# Reading a Binder Interface One Substitution at a Time

The target is a DUF4402 domain-containing protein from Novosphingobium, and the binder is a small designed protein of 94 residues. The site poses a mixed chemical problem. Most of it is strand edge lined with leucines, which calls for greasy side chains, but two arginines sit among them and carry positive charge that needs an answer. The exposed strand backbone also offers hydrogen bonds to any partner that can reach them. Every structure and every outcome here is a computer prediction, and nothing has been measured.

Target sequence: MRHPCSNPPASRYRRAGIGCIAAAGLALTATPAAAGTVELVVVQPLDFGAMVVLGAARKQITPDGRITASGLAAVPGAREGAAEFILRYRPDSPGRSALLLVTLATASPLTVNGSTGTLTGLATDLPGLLGLTNGQSRTLRLTPCAALLCETRIRVGGTLTLSGGSTAASFSFPLQVTARLLAEL

Starting binder sequence: KFLDEDGGDVIEVEFQHDDDDSAEIIAEKVIKAAEDLLKDYDFVRIKTKFKSDEYMRRFVAYLYKLAEDGYDVEVPEVIDKDGVEELTYLIARK

Computed backbone of the complex, before any changes:
């Protein structure tokens, strides 16, 4: 393990590739086709609504919208819910699947009216994105799209931990989610 | 399937290819290099530069095809610098 040593064409990390094979694949000049596309539509942010912080407070929203809270009093009528996005995949031909790099980022902590809200415990209802945390990326493979357009809904929940003042505050996290097409398979 | 590098020995390499190599030839060379390296390591972490997004996508598609039966592949990062795509990817035996 300690020092990689190999032959020149498939060699060590400094020269892993030599052009000796370059001539073998020249017969494969394909006419470029229009690449498939991926679009991410923001439906709504991760919105914890408005509250009065009574002490050390915590509020959790699951991807399916279930809410638990402690240490706070909810202000009625305020909007709250998991973040939602629609991922639109237009394959280069029907039946393709896509390989995507998905990145999630948000500004946390936020300070509103003297209260500081820290967002942790991000959770999604899409199994391929389990464990995705703020500032991280995951490789997501979509199911084959037999149509000209397939849509995937992604919901994101999280946990808000509150500290600081005892005045009313609203916390909404505009999640910056990107999806980059890596390949069509 | 998420690849967890913390569970094994990792070698990090930068793979350089000839300017004339097709994306498919580069993928074949990468798989051969990975086969050799995986004799001594649990994971191979590779960085490769591509002249365009289209070139990179062809490489990734073909790499996944070649790896289908014997290897797991994951892409943790792609960086775009002035149109050059710098792909970082991880290969392990299934």
């Amino acid at each position: 393990m300690r020092h990689p040593c190999s032959n020149p064409p498939a060699s060590r990390y400094r020269r892993a590739g030599i052009g000796c094979i370059a001539a073998a694949g020249l017969a494969l000049t394909a006419t470029p086709a229009a690449a498939g596309t991926v679009e991410l539509v923001v439906v709504q942010p991760l919105d914890f609504g408005a509250m009065v912080v009574l002490g050390a407070a915590r509020k959790q929203i699951t991807p399916d919208g279930r809410i638990t809270a402690s240490g706070l009093a909810a202000v009625p009528g305020a909007r709250e819910g998991a973040a939602e996005f629609i991922l639109r995949y237009r394959p280069d031909s029907p039946g393709r699947s896509a390989l995507l790099l998905v990145t999630l980022a948000t500004a946390s902590p936020l300070t509103v009216n003297g209260s500081t809200g820290t967002l942790t415990g991000l959770a999604t209802d899409l199994p391929g994105l389990l464990g995705l945390t703020n500032g991280q990326s995951r490789t997501l493979r979509l199911t084959p799209c037999a149509a000209l357009l397939c849509e995937t809904r992604i919901r994101v929940g999280g946990t808000l931990t509150l500290s600081g003042g005892s005045t009313a505050a609203s916390f909404s996290f505009p999640l910056q989610v990107t999806a980059r097409l890596l390949a069509e398979l | 399937k998420f690849l967890d590098e913390d569970g094994g020995d990792v070698i990090e390499v930068e793979f350089q290819h000839d300017d004339d190599d097709s994306a498919e030839i580069i993928a074949e060379k990468v798989i051969k290099a990975a086969e050799d390296l995986l004799k001594d390591y649990d994971f191979v972490r590779i960085k490769t530069k591509f002249k365009s997004d289209e070139y990179m996508r062809r490489f990734v598609a073909y790499l996944y095809k070649l790896a289908e039966d014997g290897y797991d592949v994951e892409v943790p990062e792609v960086i775009d610098k002035d149109g050059v795509e710098e792909l970082t990817y991880l290969i392990a035996r299934k």

In the starting model, the binder answers each part of the site. On its helix 2, Asp53 forms a salt bridge with target Arg180, Arg57 lies against Leu181 and Leu182, Val60 covers Leu182 and Ala183, and Tyr64 rests on Leu99. On strand 3, Val75 makes a backbone hydrogen bond to Thr139 and covers Leu182, while Val78 contacts Leu101 and Arg180. Glu85, on strand 4, also pairs with Arg180. Near the start of the chain, Phe2 leans on Arg138 and Val13 on Tyr13 of the target.

Each mutant is built on the template, meaning the best design so far, and its substitutions are kept only if it is predicted to do better.

1. The first mutant changes a residue on binder strand 3. Introduced into the binder, Glu77Arg gives a predicted affinity that is badly compromised, so the template stays. Glu77 only grazes target Leu101, and the model cannot place Arg77 with confidence. One plausible reason is charge: the substitution swaps a negative group for a positive one at a site that already holds two arginines.

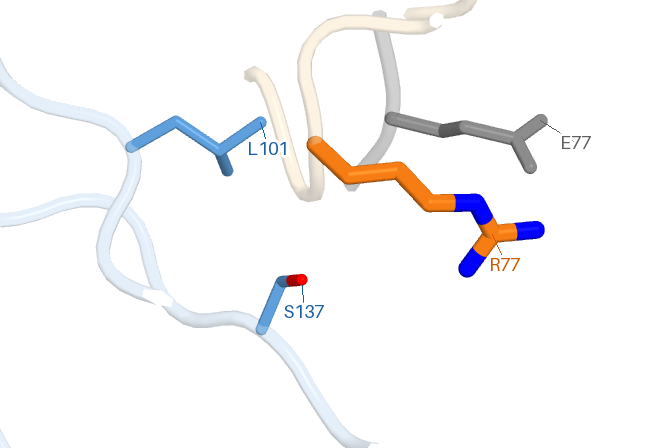
Glu77Arg laid onto the earlier design's pose, with the old side chain in gray, the new one in orange, and target residues Leu101 and Ser137 in blue. Throughout, dashed lines are the polar contacts of just the one model drawn; the text follows the consensus of the predictions, so the two can differ.

2. Next come three substitutions together: one in a loop, one on helix 1 and one on strand 3. Against the template, the Asp18Phe/Leu37Val/Asp80Val variant loses heavily on predicted affinity and is not kept. None of the three original residues holds a steady contact with the target. Afterwards only Val80 comes near it, lightly brushing Arg180, and the whole pose shifts. These contacts don't explain so large a drop, and the three effects cannot be separated.

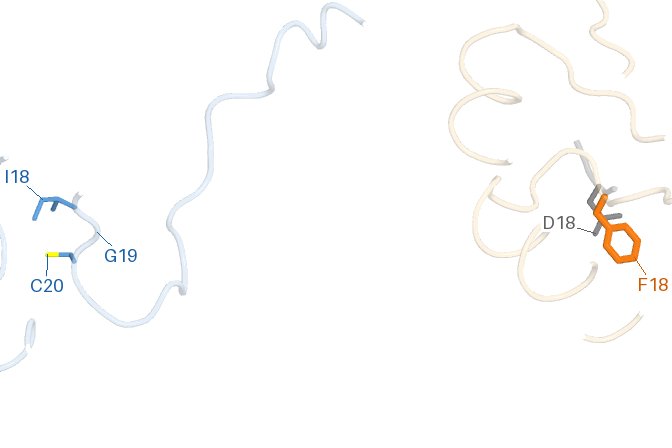
Asp18Phe, shown with target residues Ile18, Gly19 and Cys20.

3. The same loop position now receives a different ring. When Asp18His is modeled, the complex with the target is predicted to be essentially unaffected, and the template stays. Neither Asp18 nor His18 makes a steady contact with the target, although the pose moves somewhat. A residue that sits away from the interface would be expected to matter little, which fits this result.

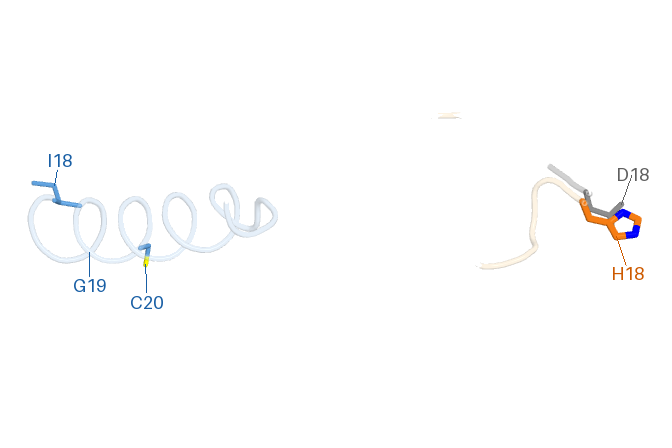
Asp18His, shown with target residues Ile18, Gly19 and Cys20.

4. This mutant alters helix 1. What Ile25Met does to predicted binding is strengthen it, so Met25 joins the template. Neither side chain steadily contacts the target. The pose does shift, so any benefit is probably indirect, but the contacts don't show how it arises.

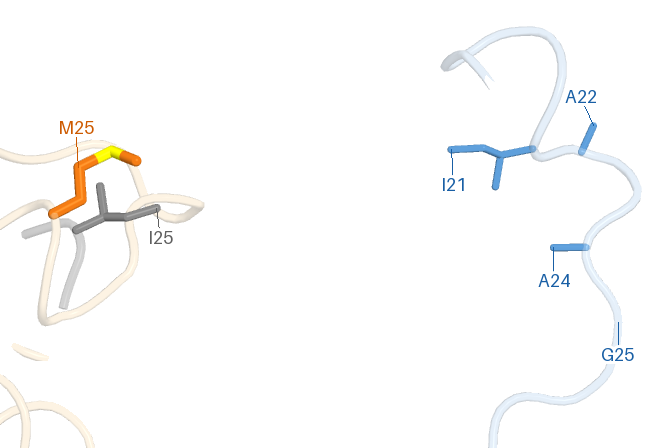
Ile25Met, shown with target residues Ile21, Ala22, Ala24 and Gly25.

5. On helix 2, one substitution removes a single hydroxyl group from an aromatic ring. Tyr64Phe is expected to weaken binding greatly, and Tyr64 is retained. Yet Phe64 still rests on target Leu99, just as Tyr64 does. The pose shifts, but the listed contacts give no clear reason for the size of the loss.

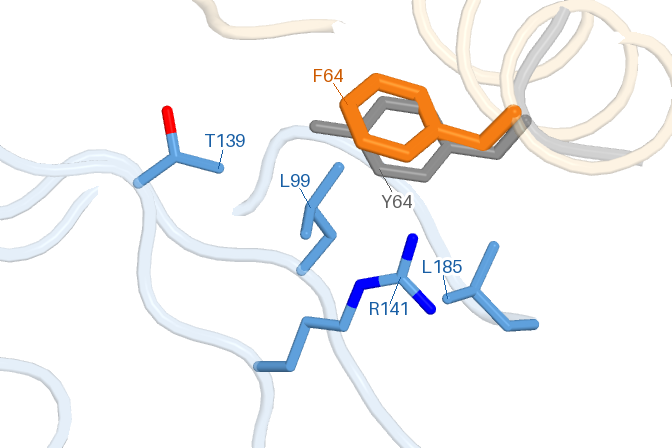
Tyr64Phe, shown with target residues Leu99, Thr139, Arg141 and Leu185.

6. Three substitutions arrive together, on helix 2, strand 3 and strand 4: Ala61Thr/Glu74Gln/Glu85Asp. Here's what they do to this binder: they lower its predicted affinity severely, and none is kept. Thr61 settles on target Leu185, where Ala61 made only light contact with Ala183, Glu184 and Leu185. Asp85 preserves the salt bridge with Arg180, and Met56 newly reaches Leu182. Gln74 still grazes Arg138 and Thr139, but without a negative charge. That lost charge beside an arginine may contribute, though no single substitution can be blamed.

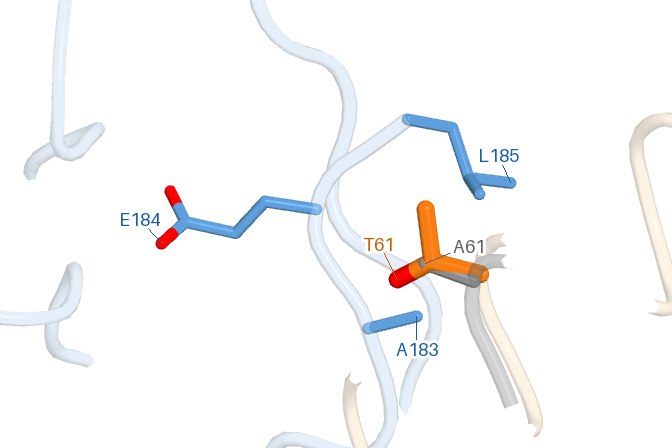
Ala61Thr, shown with target residues Ala183, Glu184 and Leu185.

7. The next pair falls on strands 1 and 3. Introduced into the binder, Glu14Pro/Pro76Thr gives a predicted affinity that is improved, and both substitutions enter the template. Position 14 has no steady target contact before or after, and Thr76 touches Leu101 and Ser137 as lightly as Pro76 did. In the shifted pose, Met56 now covers Leu182. That extra greasy contact may help, but it also appeared in the previous, weaker mutant, so it cannot be the whole story.

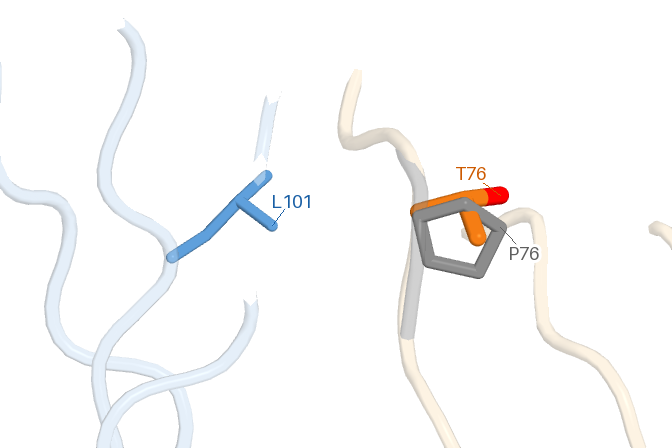
Pro76Thr, shown with target residue Leu101.

8. Tyr64 is now revisited on the updated template. Against it, the Tyr64Phe variant roughly ties on predicted affinity, and Tyr64 remains for now. Phe64 keeps its place on Leu99 and adds contact with Thr139. Here the ring appears to do the work without needing its hydroxyl. The same substitution was costly on the earlier template, so its effect depends on the surrounding design.

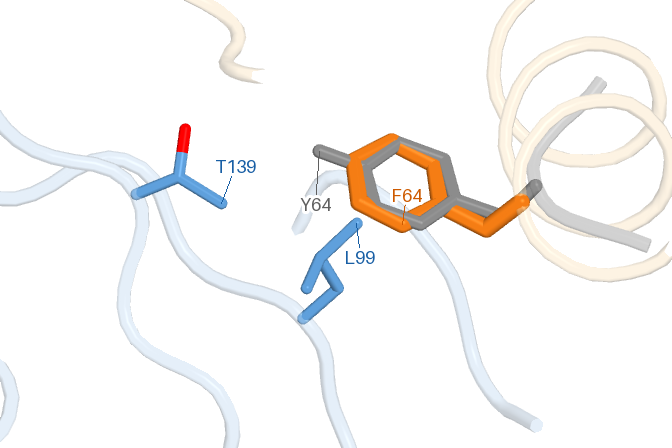
Tyr64Phe, shown with target residues Leu99 and Thr139.

9. Strand 3 now exchanges an acid for a greasy side chain. When Glu74Ile is modeled, the complex with the target is predicted to be strongly destabilized, and Glu74 stays. Glu74 lightly contacts both Arg138 and Thr139, whereas Ile74 touches only Thr139. Met56 also loses its hold on Leu182. A likely reason is that isoleucine offers no negative charge to Arg138.

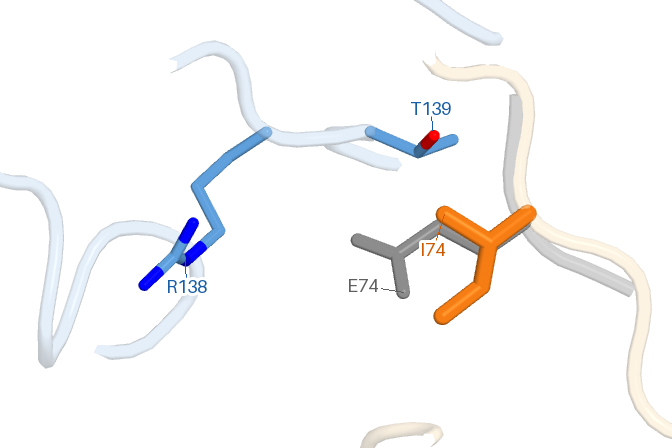
Glu74Ile, shown with target residues Arg138 and Thr139.

10. On helix 2, a long charged side chain gives way to a large aromatic one. What Arg57Trp does to predicted binding is weaken it markedly, so Arg57 stays. Arg57 lies along target Leu181 and Leu182, but the model finds no reliable position for Trp57. The bulky, rigid ring may simply be hard to accommodate where a flexible chain fits.

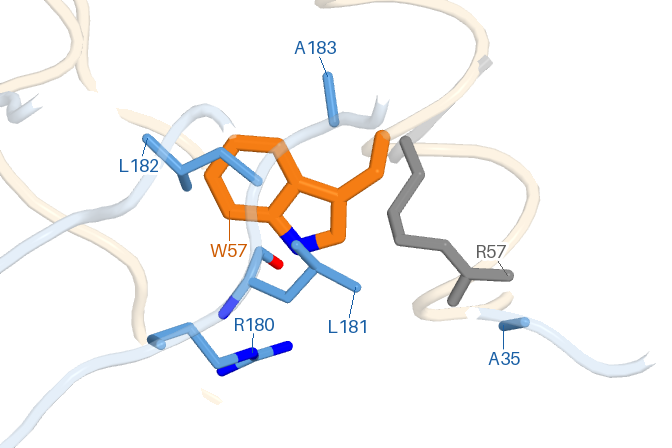
Arg57Trp laid onto the earlier design's pose, with target residues Ala35, Arg180, Leu181, Leu182 and Ala183.

11. This mutant combines two substitutions on helix 2 with one on strand 3. Asp53Leu/Arg57Gln/Glu74Leu is expected to weaken binding greatly, and the template is unchanged. Leu53 loses the salt bridge with Arg180 and merely brushes it. Gln57 keeps contact with Leu182 and its side chain hydrogen-bonds to the backbone of Leu181. Leu74 touches Thr139 but no longer Arg138. Removing two acids near the target's arginines is a reasonable explanation, although the shares cannot be divided.

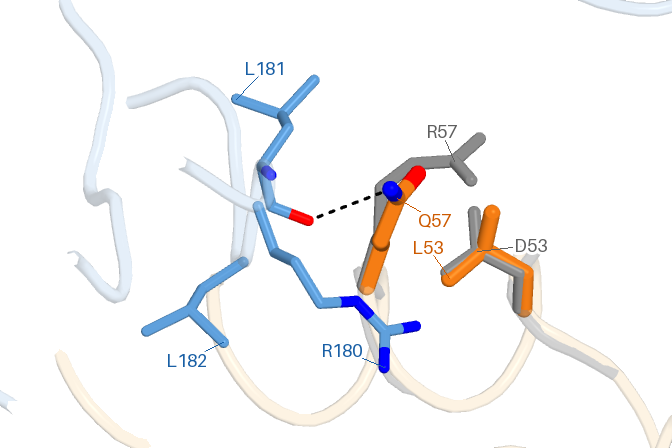
Arg57Gln and Asp53Leu, with the old binder laid onto the new pose and target residues Arg180, Leu181 and Leu182.

12. Another triple mutant spans the N-terminal loop, helix 2 and strand 4: Phe2Lys/Ala61Ile/Glu85Tyr. Here's what it does to this binder: it lowers predicted affinity severely, and nothing is kept. In the template, Phe2 covers Gly131 and Arg138, Ala61 lightly meets Ala183, Glu184 and Leu185, and Glu85 pairs with Arg180. None of the three replacements is placed with confidence. Charge may be part of the problem, since Lys2 would bring a positive group toward Arg138 and Tyr85 cannot replace the salt bridge. The substitutions are not tested separately.

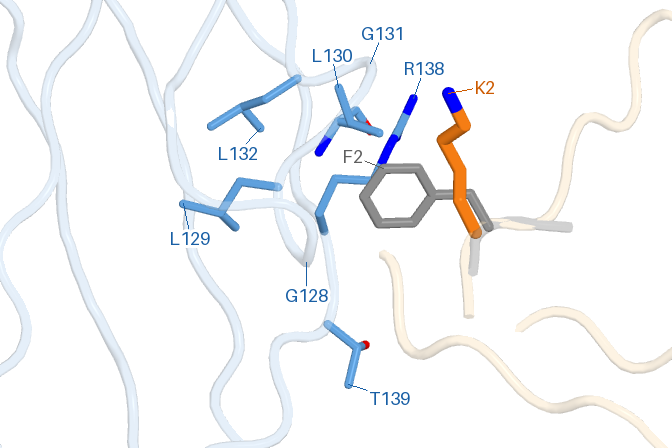
Phe2Lys, shown with target residues Gly128, Leu129, Leu130, Gly131, Leu132, Arg138 and Thr139.

13. Two helix 2 positions change together. Introduced into the binder, Met56Arg/Tyr64Phe gives a predicted affinity that is compromised, so the template stands. Arg56 still covers Leu182, and its side chain gains hydrogen bonds to the backbone of Leu181 and Leu182. However, it lies close to Arg180, Asp53 loses its salt bridge there, and Arg57 moves from Leu182 to Ala183. Since Tyr64Phe alone roughly tied on this template, the loss points toward Arg56, perhaps through repulsion between like charges.

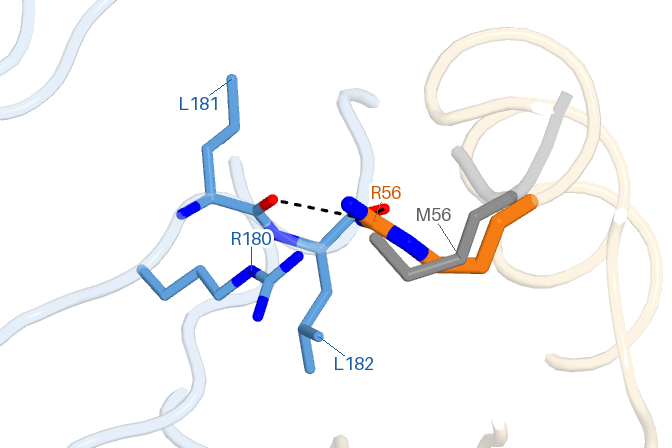
Met56Arg, shown with target residues Arg180, Leu181 and Leu182.

14. The same pair returns with a third substitution, on strand 3. Against the template, the Met56Arg/Tyr64Phe/Val78Leu variant wins on predicted affinity, and all three substitutions are carried forward. Arg56 keeps its backbone hydrogen bonds and its contact with Leu182, and Phe64 stays on Leu99. Val78 covered Leu101, whereas Leu78 lies against Arg180 and makes a backbone hydrogen bond to it. Arg57 moves to Ala35 and Ala183, Glu74 gains contact with Thr139, and the Asp53 salt bridge is again absent. Only Val78Leu separates this mutant from the last, so it makes the difference in this setting, perhaps because its larger greasy side chain covers more of Arg180.

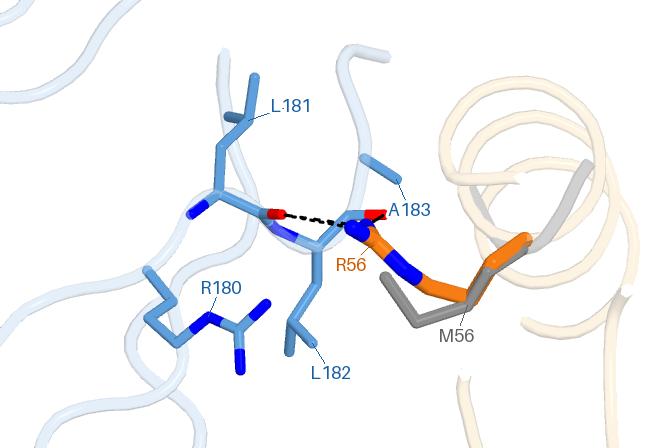
Met56Arg, shown with target residues Arg180, Leu181, Leu182 and Ala183.

15. The last mutant restores the hydroxyl on helix 2 and adds a charge on strand 4. When Phe64Tyr/Leu90Lys is modeled, the complex with the target is predicted to be about as stable as before, and the template stays. Tyr64 still rests on Leu99, and position 90 has no steady contact either way. Glu74 loses its contact with Thr139, including a hydrogen bond to the backbone there, yet the prediction hardly moves. The contacts don't explain why that loss costs so little.

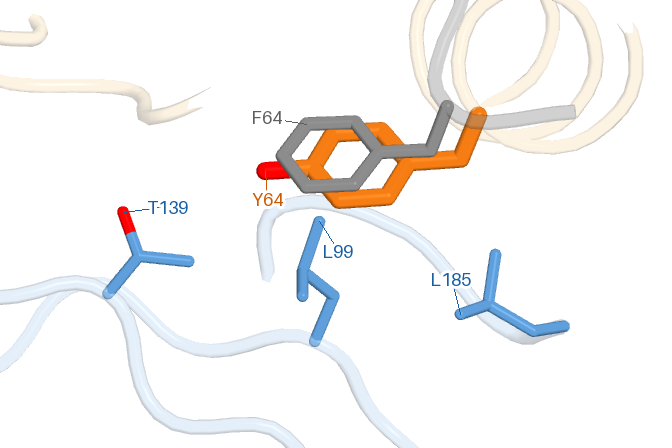
Phe64Tyr, shown with target residues Leu99, Thr139 and Leu185.

The overall best is therefore the Met56Arg/Tyr64Phe/Val78Leu mutant, which also carries Ile25Met, Glu14Pro and Pro76Thr. It is predicted to bind far better than the starting design.

Final binder sequence: KFLDEDGGDVIEVPFQHDDDDSAEMIAEKVIKAAEDLLKDYDFVRIKTKFKSDEYRRRFVAYLFKLAEDGYDVEVTELIDKDGVEELTYLIARK

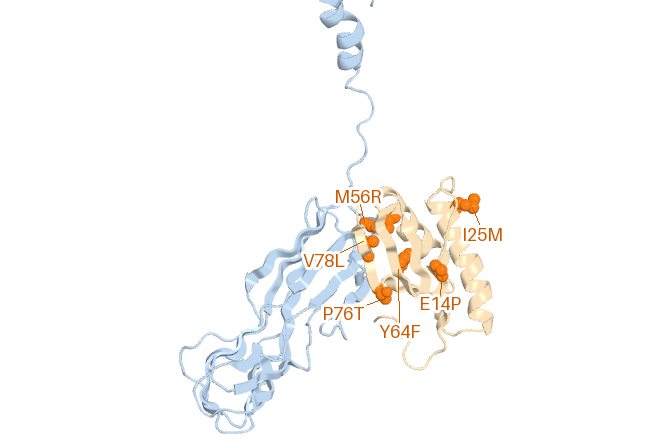
The whole final complex, with the target in pale blue, the binder in pale orange, and the side chains that differ from the start as orange spheres.

What does this target want from a binder? The predictions favor a greasy core with well-placed polar groups around it. Position 64 needs an aromatic ring for Leu99; Tyr and Phe score alike on the later templates, though Phe was costly on the first one tried. Val60 and Val75 cover Leu182 in the final model and were never varied, so keeping them is the cautious choice. Position 78 favors leucine over valine when Arg56 and Phe64 are present. Arg56 reaches the backbone of Leu181 and Leu182, but it pays off only alongside Leu78.

Position 74 favors glutamate: isoleucine alone is predicted to be much worse, and glutamine and leucine appear only in losing combinations. Arg57 is best left alone, since tryptophan fares badly and glutamine appears only in a losing group. An aromatic at position 2 suits Gly131 and Arg138, though lysine there was tested only alongside other changes. Arginine at position 77 is best avoided. The Asp53 salt bridge looks useful early on, but the final model does without it. Finally, Met25 is predicted to help without touching the target, a reminder that contacts alone do not tell the whole story.